Interviewer: The surface this nanobody covers is a patch of strands, loops and part of a helix on the small subunit of Bacillus subtilis acetolactate synthase.

The target sequence is: MKRIITLTVVNRSGVLNRITGLFTKRHYNIESITVGHTETAGVSRITFVVHVEGENDVEQLTKQLNKQIDVLKVTDITNQSIVQRELALIKVVSAPSTRTEINGIIEPFRASVVDVSRDSIVVQVTGESNKIEALIELLKPYGIKEIARTGTTAFARGTQQKASSNKTISIV

The starting nanobody is: QLQLVESGGGLVQAGGSMRLSCAASGTVDILAMGWHRQAPGKQRELVAKIYEETPSYDDSVKGRFTISRDNTKNTVYLQMNSLKVEDTAVYYCAAIGLDYNNRTYWGQGTQVTVSS

Folding the sequences together gives this model.
């Protein structure tokens, strides 16, 4: 099952290595990791998208994360109403004869061309993973040279959303 | 630089209660505070931590220990209830400072001994 787990961590040397080591040791299938600074000095946010076998796996992962001195807060937001986004860059084979058709394909996705060369273009798209996958499938017939994806970053939607399952470790 | 001074340790009977205190002083702002413990022959382990008034506990103490922080005094407390012999350890105060590398500062430790 797919889980979206967010961490608030101390921004210091070695923190990502120590945290990802827990995932490696337990053989979790990591779909994506995003890391960035937050509005608070000295604090970073990590968003993990992982595949686990069941609720016990999530509880064990959460327990192990909570034992880390670097980890200030752990929240499983999977069962909440969420806002999630990913950026992808897709390098597609392009010739003058196909460029108009490719532009027609990407426009409904609100994607844009961000680089042009003699034989290829780079398309930028942002959105949820399903949107990005759909665009990739539509571009495959033209020849995809490279894909670069950031991975997912996510927030639980505003405080009006009811938590159906409380996975926050910081709850007493 | 931060200096952390623990107090409140000592000897207590199983089933009893004890309150630890840790006062922080210095020129570095504090991001988070917490308590660790080290039993003889064992590694230091997290007991409880508090970040932005949100506490977090190790499963072994959940429901028995309560961490709190007095922001006006830069002091963190650990209320320990229903103490067990296995809680016997040196308890260390920890603080994460907003300095060059957001370092963890440690107190000297206070002994807590729970007798049966």
């Amino acid at each position: 099952m797919k889980r979206i787990i967010t961490l608030t961590v101390v921004n210091r040397s070695g923190v990502l290595n120590r945290i990802t080591g827990l995932f490696t040791k337990r053989h979790y299938n990591i779909e994506s990791i995003t890391v960035g600074h937050t509005e608070t000095a000295g604090v970073s946010r990590i968003t993990f998208v992982v595949h686990v076998e069941g609720e016990n796996d999530v509880e064990q992962l959460t327990k192990q994360l909570n034992k880390q001195i670097d980890v200030l807060k752990v929240t499983d937001i999977t069962n909440q109403s969420i806002v999630q986004r990913e950026l992808a860059l897709i390098k597609v084979v392009s010739a003058p004869s196909t460029r108009t058709e490719i532009n027609g394909i990407i426009e409904p996705f609100r994607a844009s061309v961000v680089d042009v060369s003699r034989d290829s273009i780079v398309v930028q798209v942002t959105g949820e993973s399903n949107k990005i996958e759909a665009l990739i499938e539509l571009l495959k017939p033209y020849g995809i040279k490279e894909i670069a994806r950031t991975g997912t970053t996510a927030f639980a939607r505003g405080t009006q959303q009811k938590a159906s399952s409380n996975k926050t470790i910081s709850i007493v | 630089q931060l200096q952390l001074v623990e107090s409140g340790g000592g000897l207590v009977q199983a089933g009893g209660s004890m309150r630890l205190s840790c006062a922080a002083s210095g020129t570095v702002d504090i991001l988070a505070m917490g308590w660790h413990r080290q039993a003889p022959g064992k590694q230091r382990e997290l007991v409880a931590k508090i970040y932005e008034e949100t506490p977090s506990y190790d499963d072994s103490v959940k429901g028995r220990f309560t961490i709190s922080r007095d922001n006006t005094k830069n002091t963190v407390y650990l209320q320990m209830n229903s103490l067990k012999v296995e809680d016997t350890a040196v308890y260390y105060c920890a603080a994460i400072g907003l300095d060059y590398n957001n370092r963890t500062y440690w107190g000297q430790g206070t002994q807590v001994t729970v007798s049966s």

Designer: Every structure and outcome here reflects a computed view of the interface, not a laboratory measurement. Numbering runs sequentially along each chain, without an antibody scheme. Each variant is compared with the parent sequence, the best design so far.

Interviewer: In the binder's CDR2, Lys49 hydrogen-bonds to the backbone of target Asn66, Gln68 and Val71, and Tyr51 rests on target Thr8 and Leu72. In CDR3, Leu98 grazes target Ala41 and Gly42. How does K49T+Y51I+L98Y affect the favourability of binding?

Designer: It is predicted to fall sharply. No reliable pose emerges, and the blame cannot be divided among the edits.

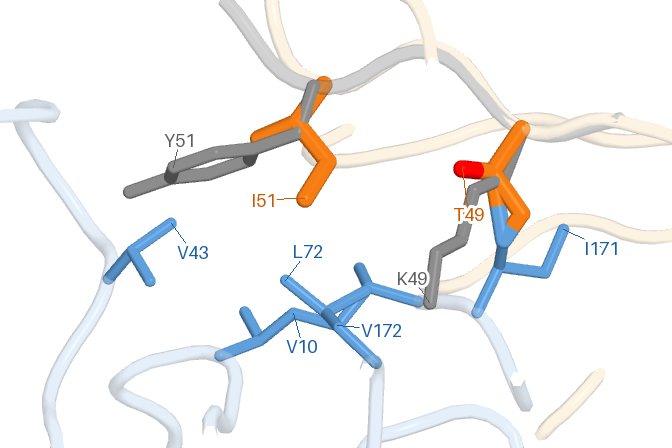
Y51I and K49T, with the old binder overlaid on the new pose, show old side chains in gray, new ones in orange, and target Val10, Val43, Leu72, Ile171 and Val172 in blue. Here and below, any dashes link polar atoms that lie close in one sampled model; the text counts only contacts that most of the models share.

Interviewer: K49Q+Y51V+S56Q changes the same CDR2 pair, plus binder Ser56, which brushes target Asn66. Does it improve or worsen binding?

Designer: It worsens predicted binding, and the pose shifts. Binder Gln49 and Val51 only skim target Leu72, while Gln56 hydrogen-bonds to its backbone. Contacts appear at target Thr40 and Ala41, but some packing on Lys67, Ile69 and Leu72 goes. The gains probably cannot replace the original CDR2 contacts.

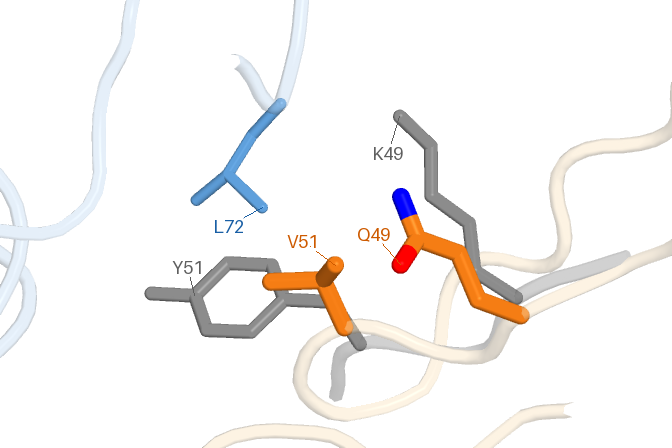
K49Q and Y51V appear beside target Leu72, with the old binder overlaid on the new pose.

Interviewer: K49I replaces only the binder lysine that bonds to the target backbone. Does it leave binding unchanged?

Designer: No, predicted binding drops steeply, with no dependable pose. Lysine's long, amine-tipped side chain suits backbone carbonyls, and isoleucine cannot donate those hydrogen bonds, which likely explains the loss.

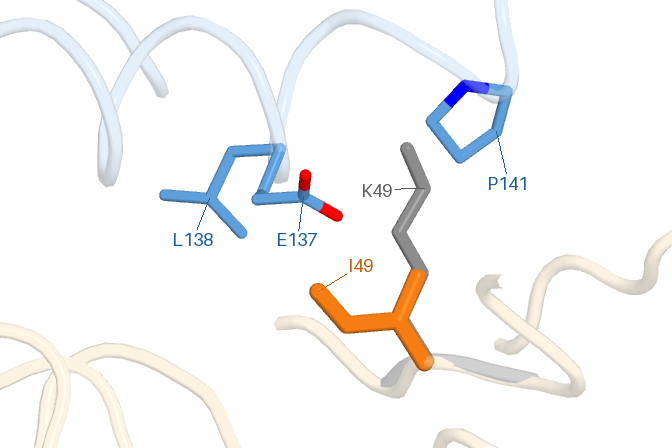
K49I is shown with target Glu137, Leu138 and Pro141, with the old binder overlaid on the new pose.

Interviewer: Binder Leu31, in CDR1, lies against target Val43 and Leu72. Is binding lost with L31Y?

Designer: Yes, it is expected to decline. The pose is too uncertain to read, though the ring may be too bulky here.

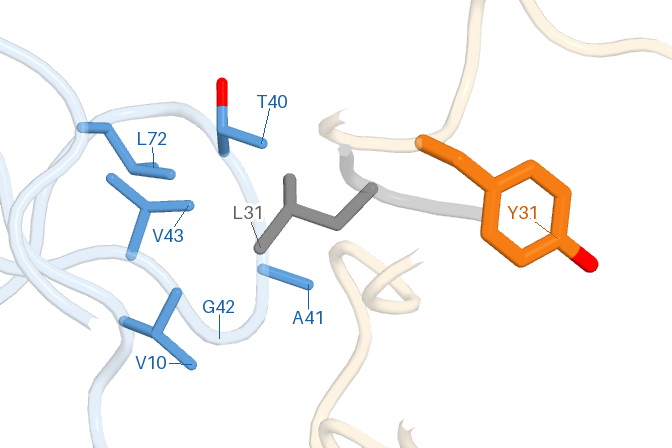
L31Y is shown with target Val10, Thr40, Ala41, Gly42, Val43 and Leu72.

Interviewer: Binder Arg103, in CDR3, has only glancing contact with target Arg12. Is the R103E variant the better binder?

Designer: No, it is predicted to be comparable. The glutamate hardly meets Arg12 either, perhaps explaining why reversing the charge does little. Binder His36 and Leu46 lose their packing on target Ile69 and Lys67, and binder Lys49 its bond to target Gln68, at no evident cost.

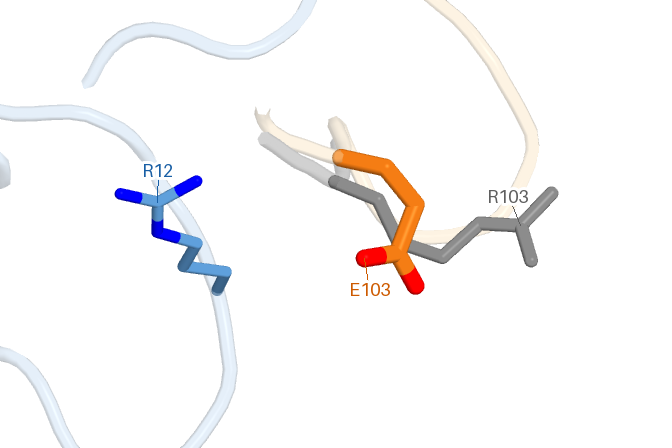
R103E is shown beside target Arg12.

Interviewer: Y51F removes the hydroxyl from the binder ring lying on target Thr8 and Leu72. How would you characterise its impact on the bound state?

Designer: Modelled stability is essentially unaltered. Phenylalanine keeps both contacts and adds target Val43, while binder Glu52 hydrogen-bonds to target Thr40. However, binder Leu31 leaves target Leu72, and the bond to target Gln68 goes. The hydroxyl seems dispensable, but the parent sequence stays.

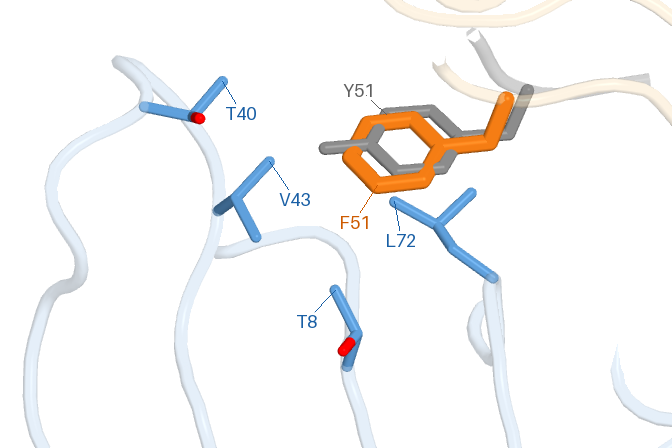
Y51F is shown with target Thr8, Thr40, Val43 and Leu72.

Interviewer: Binder Pro55 has no steady target contact, while Asp58 and Arg103 just graze target Lys67 and Arg12, respectively. How does P55T+D58Q+R103E affect the favourability of binding?

Designer: It goes down in the prediction. None of the new residues engages firmly. Packing grows on target Asn66 and Lys73, but binder Thr104 loses its packing on target Ile69. Since R103E alone looks neutral, the other edits may disturb CDR2's shape, though the contacts do not settle this.

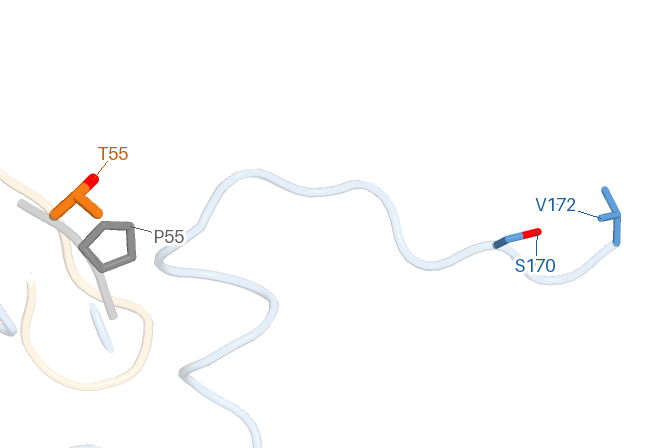
P55T is shown with target Ser170 and Val172.

Interviewer: L31I+S56N+R103E changes the binder leucine on target Val43 and Leu72, the serine near target Asn66, and the arginine near target Arg12. Can you tell me whether it improves or worsens binding?

Designer: It improves predicted binding, and this variant becomes the parent sequence. Binder Ile31 sits against target Gly42, and binder Asn56 packs and hydrogen-bonds with target Asn66, while Glu103 remains peripheral. Binder Leu98 gains target Ala41, and binder His36 and Leu46 lose their packing. Asparagine's longer reach plausibly helps, but no edit can claim the credit alone.

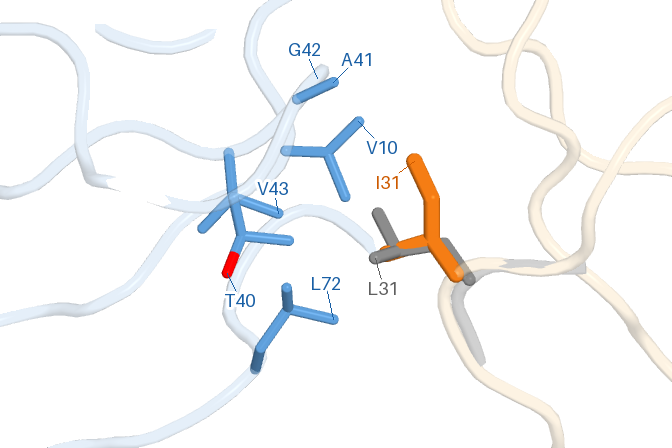
L31I is shown with target Val10, Thr40, Ala41, Gly42, Val43 and Leu72.

Interviewer: Y51W+N56T+N101Y alters the binder ring on target Thr8 and Leu72 and the new partner of target Asn66. It also replaces binder Asn101, which leans on target Arg12 and hydrogen-bonds to Ser13's backbone and side chain. Is binding unchanged?

Designer: No, computed binding goes down. Binder Trp51 adds target Lys73, and the His36 and Leu46 framework packing returns. But binder Thr56 meets target Asn66 without a hydrogen bond, and binder Tyr101 merely brushes target Arg12. Lost polar contacts or added bulk could be responsible.

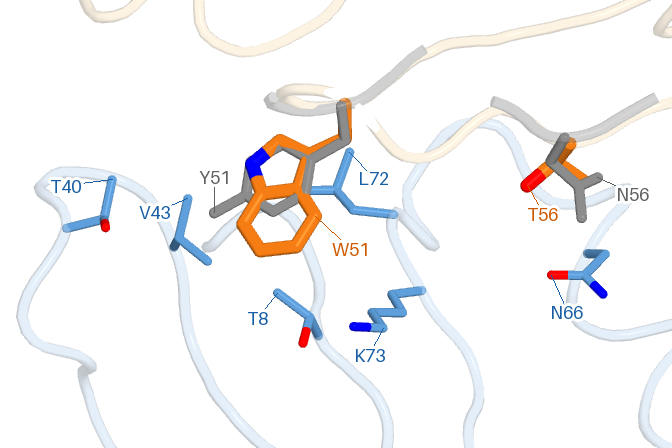
Y51W and N56T are shown with target Thr8, Thr40, Val43, Asn66, Leu72 and Lys73.

Interviewer: Binder Glu103 scarcely reaches target Arg12. Is binding lost with E103Y?

Designer: No, it is predicted to be preserved. Tyrosine is just as loosely engaged, and binder Lys49 gains packing on target Asn66. Position 103 seems tolerant because it contributes little contact. The parent sequence keeps glutamate.

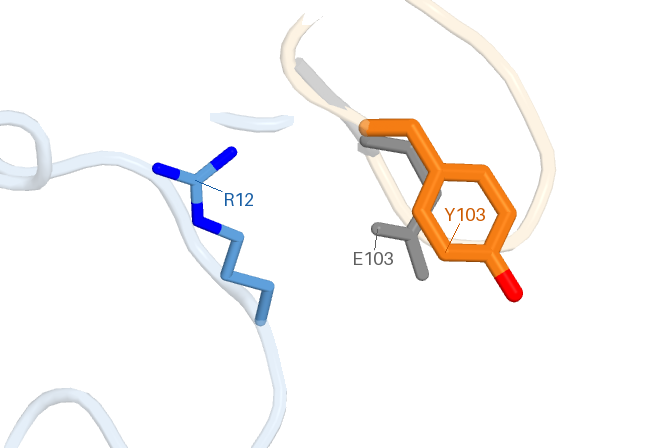
E103Y is shown beside target Arg12.

Interviewer: Binder Asn56 packs and hydrogen-bonds with target Asn66. Is the N56H variant the better binder?

Designer: Yes, it is predicted to be better, and the edit is carried forward. Histidine keeps the packing without the hydrogen bond, and binder Lys49 loses its bond to target Gln68. The flat ring may fit Asn66's amide better, but the contacts alone do not explain the gain.

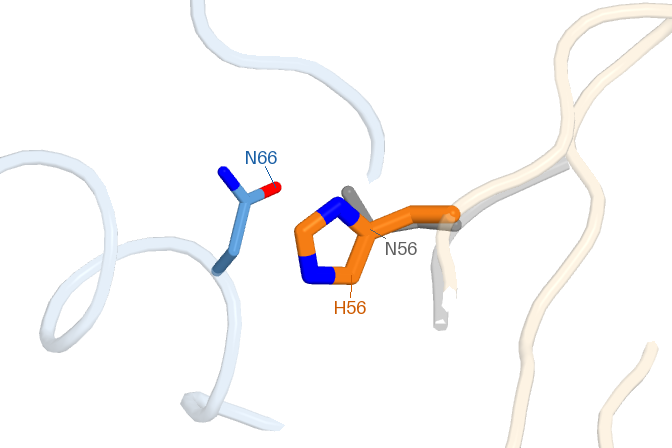
N56H is shown beside target Asn66.

Interviewer: N101Q lengthens the binder side chain that rests on target Arg12 and bonds to Ser13. What is its impact on the bound state?

Designer: Predicted stability is about the same, so asparagine stays. Glutamine only grazes Arg12 and loses the Ser13 bonds. Binder Ile31 and Tyr51 give up target Gly42 and Val43, while binder Thr54 gains target Thr168. The Ser13 bonds therefore appear not to be essential.

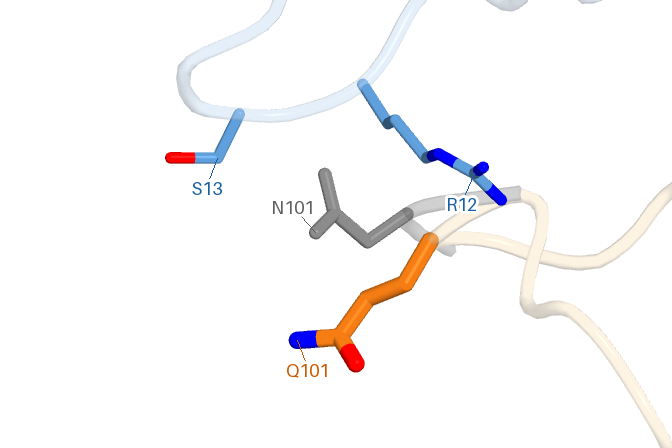
N101Q is shown with target Arg12 and Ser13.

Interviewer: In this parent sequence, binder Tyr51 covers target Thr8, Val43 and Leu72. How does Y51F affect the favourability of binding here?

Designer: It goes up slightly in the prediction, and the edit is kept. The ring holds the same contacts, and binder Glu52 gains a hydrogen bond to target Thr40. That bond also appears in the earlier, neutral Y51F variant, so the small benefit may depend on the surrounding edits.

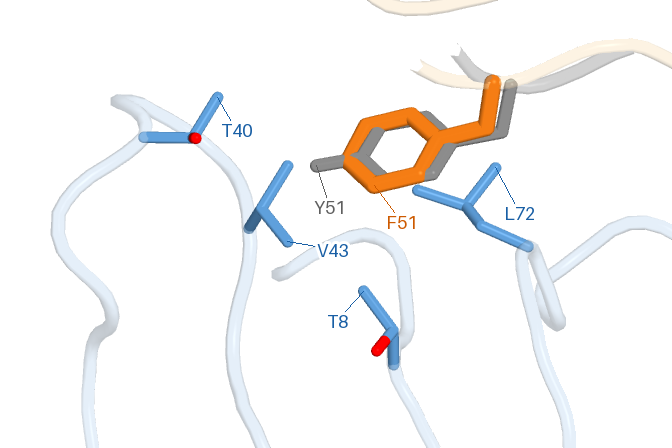
Y51F is shown among target Thr8, Thr40, Val43 and Leu72.

Interviewer: F51L replaces that ring on target Thr8, Val43 and Leu72 with a smaller hydrophobic side chain. Does it improve or worsen binding?

Designer: It greatly worsens predicted binding. Leucine retains only target Leu72, which binder Lys49 now also packs against. Hydrophobicity alone seems insufficient, and spanning this patch probably takes a broad ring.

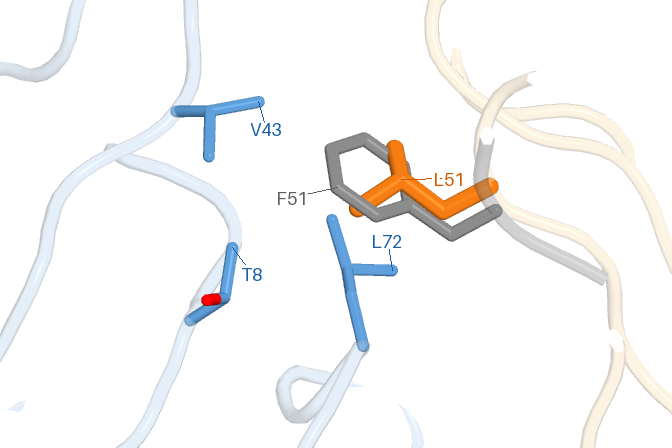
F51L is shown with target Thr8, Val43 and Leu72.

Interviewer: Which design comes out best overall?

Designer: The one carrying L31I+Y51F+S56H+R103E. It is predicted to bind far better than the start, with moderate confidence in its interface.

Its sequence is: QLQLVESGGGLVQAGGSMRLSCAASGTVDIIAMGWHRQAPGKQRELVAKIFEETPHYDDSVKGRFTISRDNTKNTVYLQMNSLKVEDTAVYYCAAIGLDYNNETYWGQGTQVTVSS

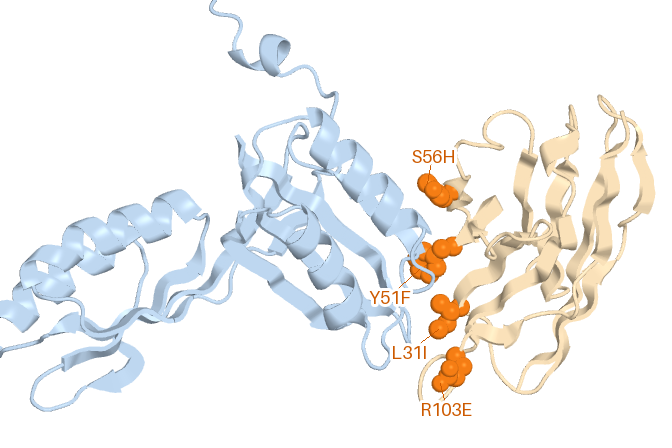
The whole final complex has the target in pale blue, the binder in pale orange, and side chains that differ from the start as orange spheres.

Interviewer: What does this target want from a binder?

Designer: The predictions favour lysine at binder position 49, donating hydrogen bonds to the backbone of target Asn66 and Val71, and an aromatic ring at 51 across target Thr8, Val43 and Leu72. Phenylalanine has at most a slight edge over tyrosine. They also favour histidine at 56 against target Asn66, and leucine or isoleucine at 31.

Around these, binder Asp59 forms a salt bridge with target Lys63, and binder Ile96 and Trp106 cover target Val10 and Ile69. Binder Asn102 and Thr104 hydrogen-bond to the target's Arg12 loop. No variant tests these supporting positions. Binder position 103 accepts varied side chains, and 101 tolerates glutamine. The predictions argue against tyrosine at 31 and, above all, against replacing the lysine at 49 or trading the ring at 51 for a smaller aliphatic side chain.